The starting design was a 63-residue helical minibinder directed at eukaryotic transcription factor IIB, and it could not be placed on this target with any confidence. All structures and binding effects described here are model predictions, and experiments might show something different.

Target sequence: MFKNTFQSGFLSILYSIGSKPLQIWDKQVKNGHIKRITDGDIQSSVLEIMGTNVSTNFITCPADPQATLGIKLPFLVMIIKNLKKYFTFEVQVLDDKNVRRRFRASNYQSTTRVKPFICTMPMRLDEGWNQIQFNLSDFTRRAYGTNYIETLRVQIHANCRIRRIYFSDRLYSEEELPPEFKLFLPIQKTS

Starting design: PFKTEQELFEFVKKEYPKLFKGLTDSQIKVFIYIYGQKYVTLFQKKGEREAYNLFKSIIEKYR

Computed backbone of the complex, before any changes:
Amino acid sequence: MFKNTFQSGFLSILYSIGSKPLQIWDKQVKNGHIKRITDGDIQSSVLEIMGTNVSTNFITCPADPQATLGIKLPFLVMIIKNLKKYFTFEVQVLDDKNVRRRFRASNYQSTTRVKPFICTMPMRLDEGWNQIQFNLSDFTRRAYGTNYIETLRVQIHANCRIRRIYFSDRLYSEEELPPEFKLFLPIQKTS
Amino acid sequence: PFKTEQELFEFVKKEYPKLFKGLTDSQIKVFIYIYGQKYVTLFQKKGEREAYNLFKSIIEKYR
Repeated sequence: MFKNTFQSGFLSILYSIGSKPLQIWDKQVKNGHIKRITDGDIQSSVLEIMGTNVSTNFITCPADPQATLGIKLPFLVMIIKNLKKYFTFEVQVLDDKNVRRRFRASNYQSTTRVKPFICTMPMRLDEGWNQIQFNLSDFTRRAYGTNYIETLRVQIHANCRIRRIYFSDRLYSEEELPPEFKLFLPIQKTS
Repeated sequence: PFKTEQELFEFVKKEYPKLFKGLTDSQIKVFIYIYGQKYVTLFQKKGEREAYNLFKSIIEKYR
């Protein structure tokens, strides 16, 4: 089996700029939309996922339901705008007992509930754009007493706007981030 | 033939540019995370042509 040779730095699985931001994703929309729009606060293209039913409107990666990501980097970072509506995010991981564990976070969940195959937890978003950071190793250890091995699938539901979703080997400060990973793109100025 | 995902990534960018045309480096890396082990296993069992055909069939399915 391969070792993850991208053990340092970043691996982006979604970036809202470009011609095919959802190339490795599948989507489901029943009532609402998933479309790229210009966000006024950052004056740049973002992906908007909207729906009256959070559970039926989502994007999921990988697109193939029989495939898994296999990403071993332990930090999942999401650049997400709070739309003041219900929002849900899921990540499925493999632990060292060979069990697939799903973490579901939502802004309408009031308490953490841990079941054998799914842990649901509250997530609070600040007004506007957020950098949401998940230590998947820490969540796996805290919820199940097991060690994180790899991420199998990421699924983002309505309602949100997304700029970027990436994995990293550690948490980086704002100063350390490459310009394209920052919430606001830098003003064009050569120095 | 490939011990790491980075080796396979560099190989497919160099040797299969038409197959991965239009995909960013990040998208190709994620594709290799998903399918790279299957590629290497098939390459060792049946050779590069069969392993290439695996990648081609997957990419064409989701085009």

Each variant carried one binder mutation and was compared with the baseline, the best design up to that point.

## Variant 1: L23W

Predicted binding to the target improved greatly after L23W. With leucine at this loop position the binder had no well-defined placement, whereas the tryptophan settled against target Q23 and I24. Its broad indole ring probably offered these side chains more surface to rest on, helping to anchor the binder. L23W was carried forward.

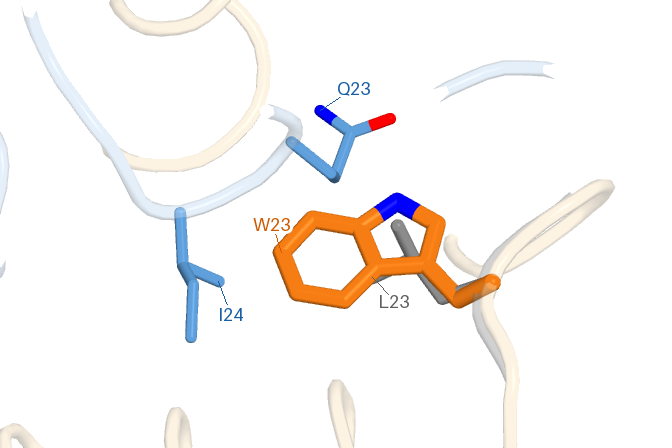
L23W beside target Q23 and I24, with the old side chain in gray, the new one in orange and target residues in blue. Dashes in these pictures mark polar contacts in a single prediction; the text follows the consensus of the predictions, so the two can differ.

## Variant 2: L8I

With L8I, modelled binding went down sharply. Binder L8, in helix 1, had rested against target F2, and the variant could no longer be placed reliably. The two side chains are equal in size, so shape was the likely cause: isoleucine branches next to the backbone and suits a helix less well. The baseline kept L8.

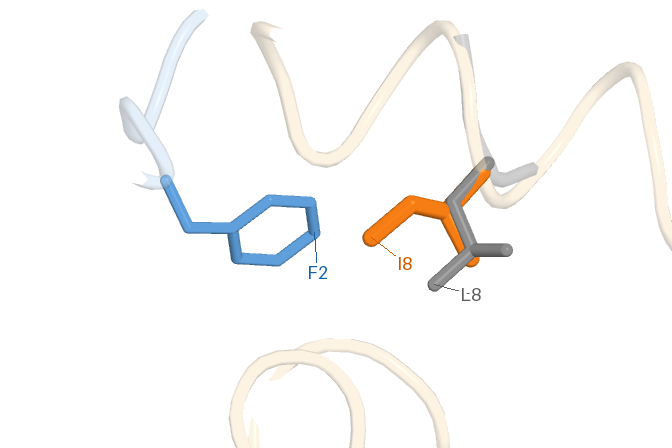
L8I near target F2, overlaid on the earlier design's pose.

## Variant 3: S26D

The binder with S26D was expected to bind the target more avidly than the baseline. In helix 2, the serine had contacted only target S12. The aspartate kept that contact, reached target L11 and formed a hydrogen bond to the backbone of target S12. A carboxylate is a good partner for an exposed backbone NH, which may have contributed to the gain. S26D joined the baseline.

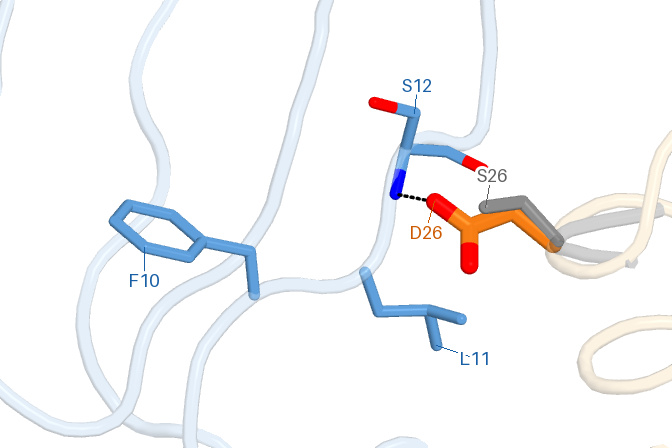
S26D with target F10, L11 and S12.

## Variant 4: Q37A

As a result of Q37A, computed affinity decreased steeply. Binder Q37, in helix 2, had lain against target F2, and with alanine the binding mode became uncertain. Although glutamine is polar, it is long enough to cover part of an aromatic ring, which a methyl group probably could not do from here. Q37 was retained.

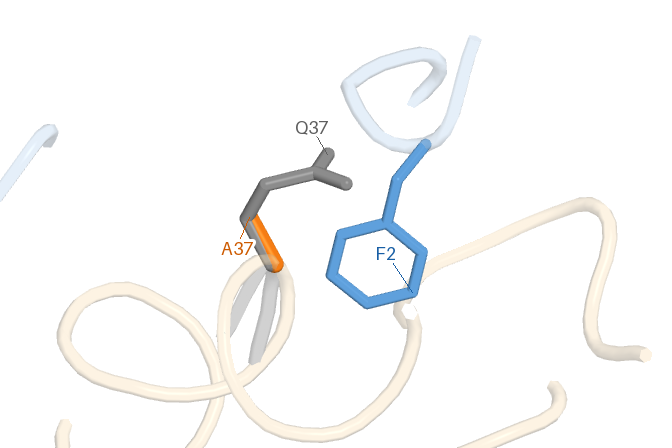
Q37A and target F2, shown in the earlier design's pose.

## Variant 5: R63Q

With R63Q, the predicted affinity of the binder for the target rose. The C-terminal arginine had made no consistent contact, while the glutamine grazed target Q23. Elsewhere, binder Y33 lost its contact with target I71. A shorter, neutral amide may have been easier to accommodate, but such a faint new contact did not fully explain the gain. R63Q was carried forward with L23W and S26D.

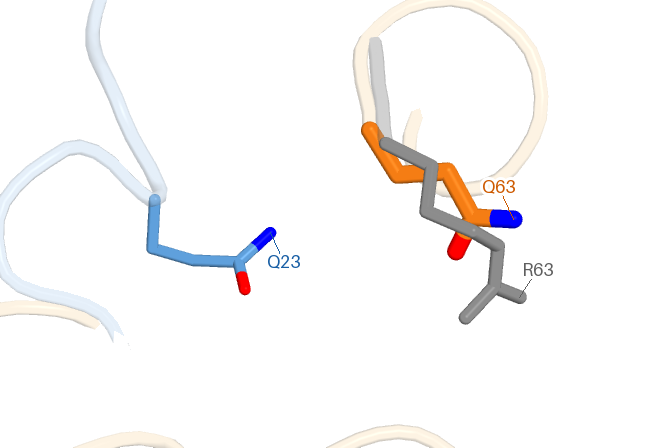
R63Q next to target Q23.

## Variant 6: E5K

Modelled binding after E5K was essentially unchanged. Like the glutamate, the lysine in helix 1 lay against target F2, N4 and F6, and its backbone formed a hydrogen bond with that of target K3. Binder I32 gained a contact with target F6, binder Y33 exchanged target Q7 for I71, and binder D26 lost its hydrogen bond to target S12.

The tolerance of a charge reversal suggested that the long aliphatic stem mattered more than the charged tip, although gains and losses may also have cancelled. The baseline kept E5.

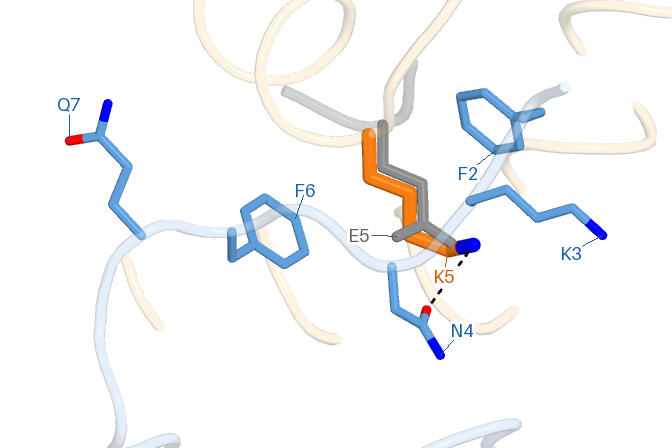
E5K among target F2, K3, N4, F6 and Q7.

## Variant 7: I34L

With I34L, predicted binding dropped by a wide margin. Both side chains reached from helix 2 to target P62 and L69, but binder Q27 lost its contact with target Q23, and binder Y35 lost target A67. The different branching of leucine may have shifted the helix enough to loosen these neighbouring contacts. I34 stayed in place.

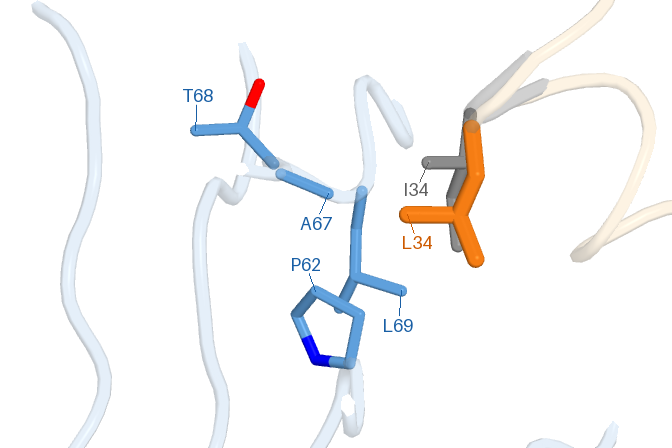
I34L with target P62, A67, T68 and L69.

## Variant 8: D26L

The binder with D26L was predicted to bind far less avidly than the baseline. The aspartate had touched target L11 and S12 and bonded to the latter's backbone, whereas the leucine variant had no dependable placement. Leucine is of similar size, but its side chain cannot accept a hydrogen bond and probably matched this polar backbone poorly. D26 was kept.

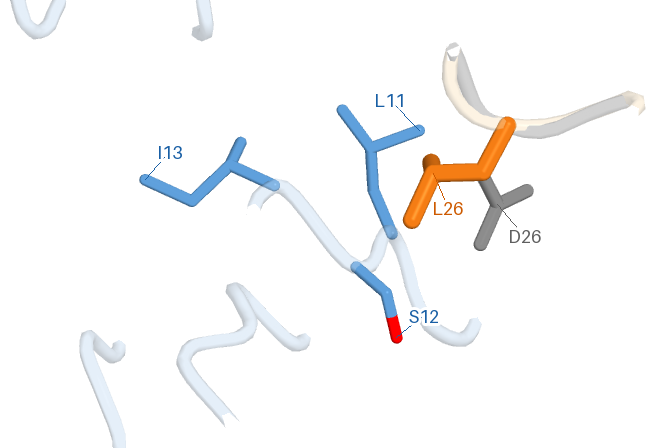
D26L near target L11, S12 and I13, superimposed on the earlier design's pose.

## Variant 9: K29D

K29D caused a large decrease in computed affinity. The lysine in helix 2 had lain against target F6 and L11, and no clear binding mode remained after its replacement. Its methylene chain likely served as a hydrophobic surface, whereas aspartate would offer less reach and hold a charge close to these nonpolar residues. The baseline retained K29.

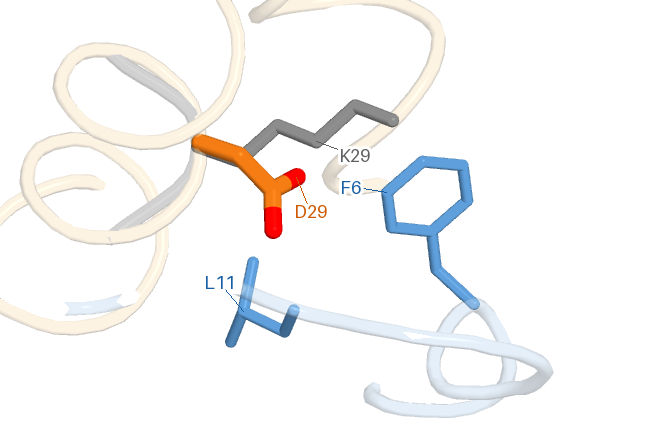
K29D with target F6 and L11, in the earlier design's pose.

## Variant 10: F2D

With F2D, the binder's predicted affinity fell sharply. Binder F2, in the N-terminal loop, had only brushed target F2, yet the aspartate variant could not be positioned with confidence. That light contact alone hardly explained the loss. The ring may have supported the binder's own structure, or a charge may have been unwelcome near the target's phenylalanine. The mutation was discarded.

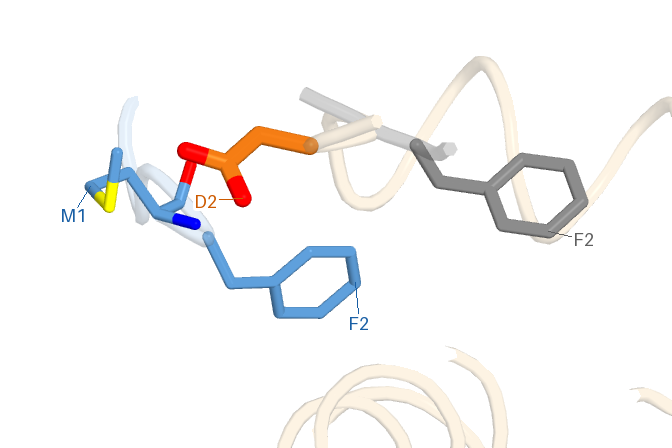
Binder mutation F2D beside target M1 and F2, overlaid on the earlier design's pose.

## Variant 11: V30E

Predicted binding after V30E was greatly reduced. The valine, midway along helix 2, had sat against target L11 and I24, while the glutamate left the arrangement of the complex unresolved. Placing a larger, charged group between these aliphatic residues would probably strip it of water without supplying a polar partner. V30 was retained.

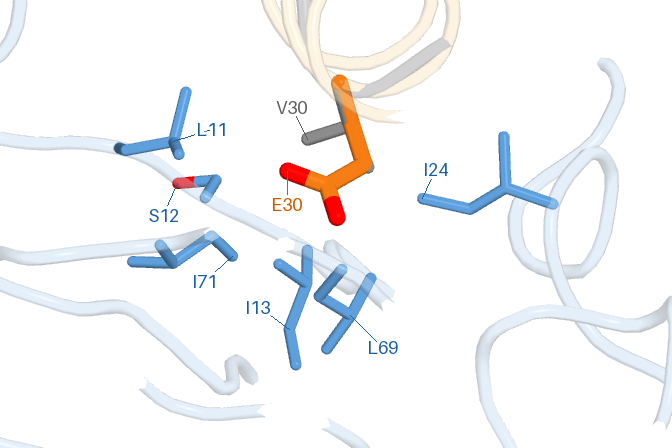
V30E among target L11, S12, I13, I24, L69 and I71, in the earlier design's pose.

## Variant 12: T4D

With T4D, modelled binding stayed about level. The threonine, in the loop before helix 1, had made glancing contact with target F2 and K3, and the aspartate met target T5 instead. The backbone hydrogen bond between binder K3 and target K3 was lost. This edge of the interface appeared able to trade contacts at little cost, and the baseline kept T4.

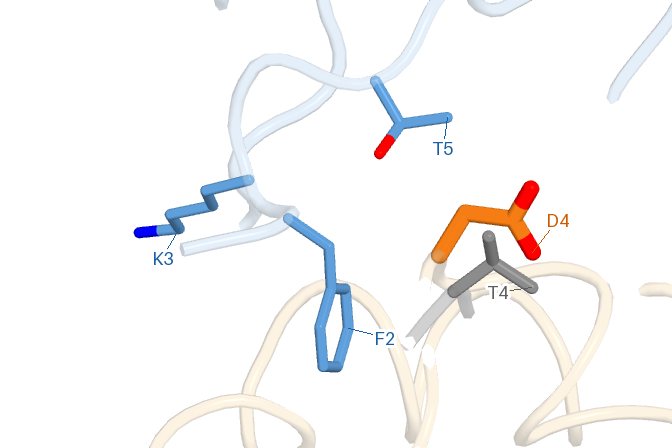
T4D with target F2, K3 and T5.

## Variant 13: D26W

The binder with D26W was expected to hold the target much more weakly than the baseline. The aspartate's contacts with target L11 and S12 gave way to an uncertain placement. Tryptophan is bulky and cannot stand in for a carboxylate as a hydrogen-bond acceptor. Together with the serine and leucine results, this suggested that the site preferred a compact polar group able to reach the target backbone. D26 again remained.

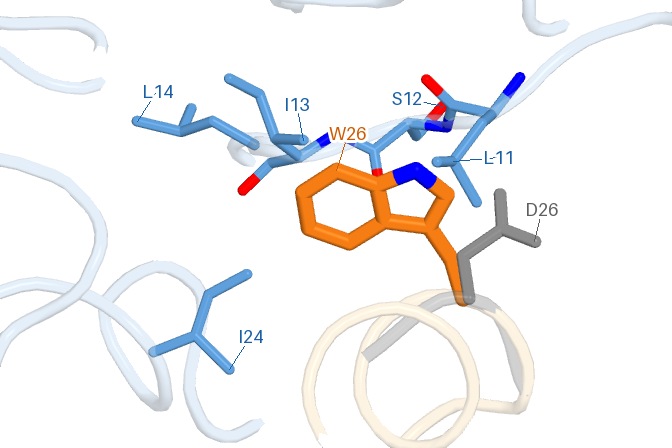
D26W near target L11, S12, I13, L14 and I24, superimposed on the earlier design's pose.

## Variant 14: L8Y

As a result of L8Y, predicted affinity decreased. The tyrosine still met target F2 from helix 1, as leucine had. However, binder Q6 and Y33 both lost contact with target F6, and the backbone bond between binder K3 and target K3 disappeared. The larger ring may have displaced the target's N-terminal segment. The mutation was not adopted.

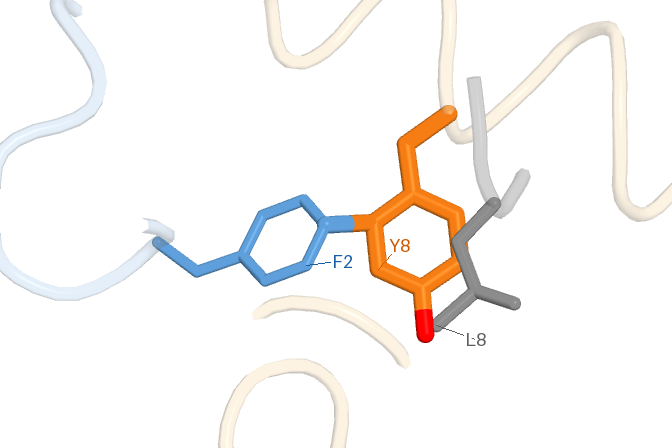
L8Y beside target F2.

## Variant 15: L8F

With L8F, computed affinity for the target fell steeply. Contact with target F2 persisted, but binder K3 lost its backbone bond to target K3, and binder W23 lost target I24. All three replacements at position 8 had fared worse than leucine, pointing to a need for its particular shape. The contacts did not clearly show why phenylalanine cost more than tyrosine. L8 was kept.

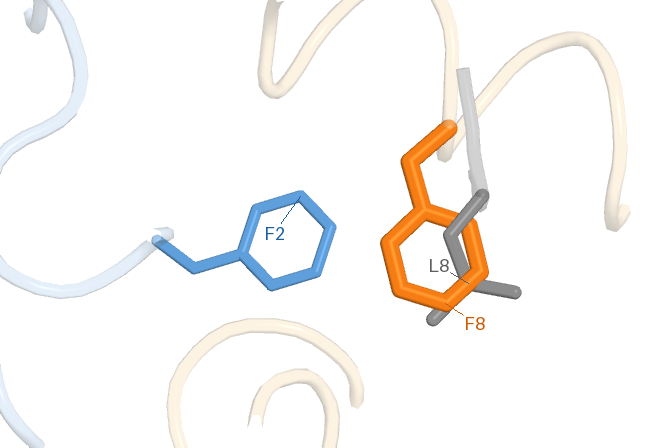
L8F beside target F2.

## Variant 16: Q63V

Modelled binding was reduced after Q63V. The terminal valine made fuller contact with target Q23 than the glutamine had, and binder I32 gained target F6, while the backbone bond between binder K3 and target K3 was lost. That bond had also disappeared with T4D at no evident cost, so the contacts left the decline unexplained. A neutral polar side chain may simply have suited the chain end better than valine or arginine. Q63 stayed.

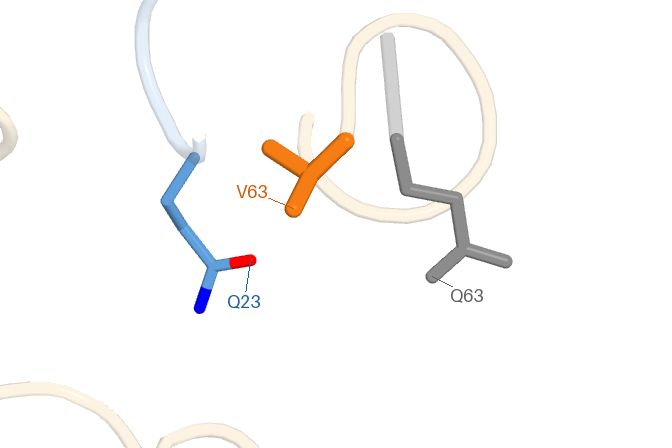
Q63V next to target Q23.

## Variant 17: Y33I

With Y33I, predicted binding went up. The tyrosine in helix 2 had contacted target F6, Q7 and L11, whereas the isoleucine sat against target F6 and G70. Binder I32 also gained target F6, and binder E5 formed a hydrogen bond to the backbone of target T5, although binder K29 lost target L11. The smaller side chain may have let the target's N-terminal segment settle more closely against both helices. Y33I was carried forward.

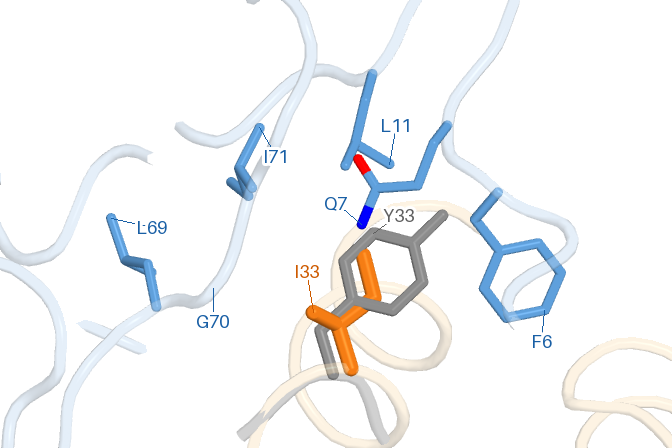
Y33I among target F6, Q7, L11, L69, G70 and I71.

## The final design and what the target favored

The best design combined L23W, S26D, R63Q and Y33I. It was predicted to bind far better than the start, and its interface was modelled with confidence.

Final design: PFKTEQELFEFVKKEYPKLFKGWTDDQIKVFIIIYGQKYVTLFQKKGEREAYNLFKSIIEKYQ

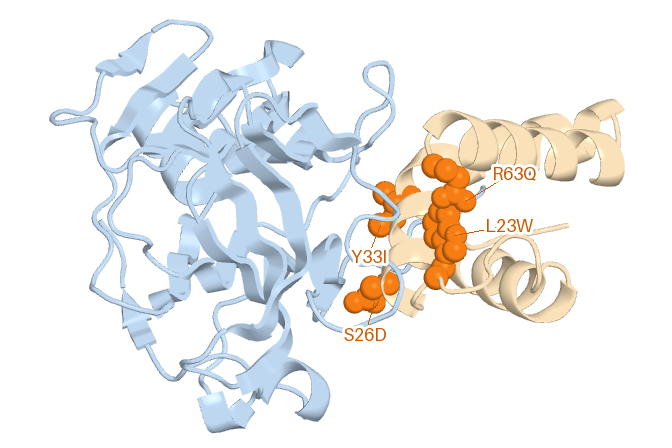
The whole final complex, with the target in pale blue, the binder in pale orange and side chains that differ from the start as orange spheres.

The predictions favored a binder that fitted closely around target F2 and F6. Target F2 was best served by leucine at binder position 8 and the long glutamine at 37, with phenylalanine retained at binder position 2. Target F6 was best served by the aliphatic stem of binder K29 and a compact hydrophobic residue at 33. Along the same helix, the β-branched V30 covered target L11 and I24, and binder I34 covered target P62 and L69. A large aromatic residue at binder position 23 added packing against target Q23 and I24.

Polar side chains were favored at binder positions 26 and 63, where the final aspartate and glutamine formed hydrogen bonds to the backbone of target S12 and to target Q23, respectively. Binder positions 4 and 5 each tolerated the change of charge tested. The predictions argued against acidic residues at 2, 29 and 30, hydrophobic residues at 26, valine or arginine at 63, aromatic rings at 8 and truncation at 37. They also argued against exchanging leucine and isoleucine at 8 or 34, where shape appeared to matter even when size and hydrophobicity were preserved.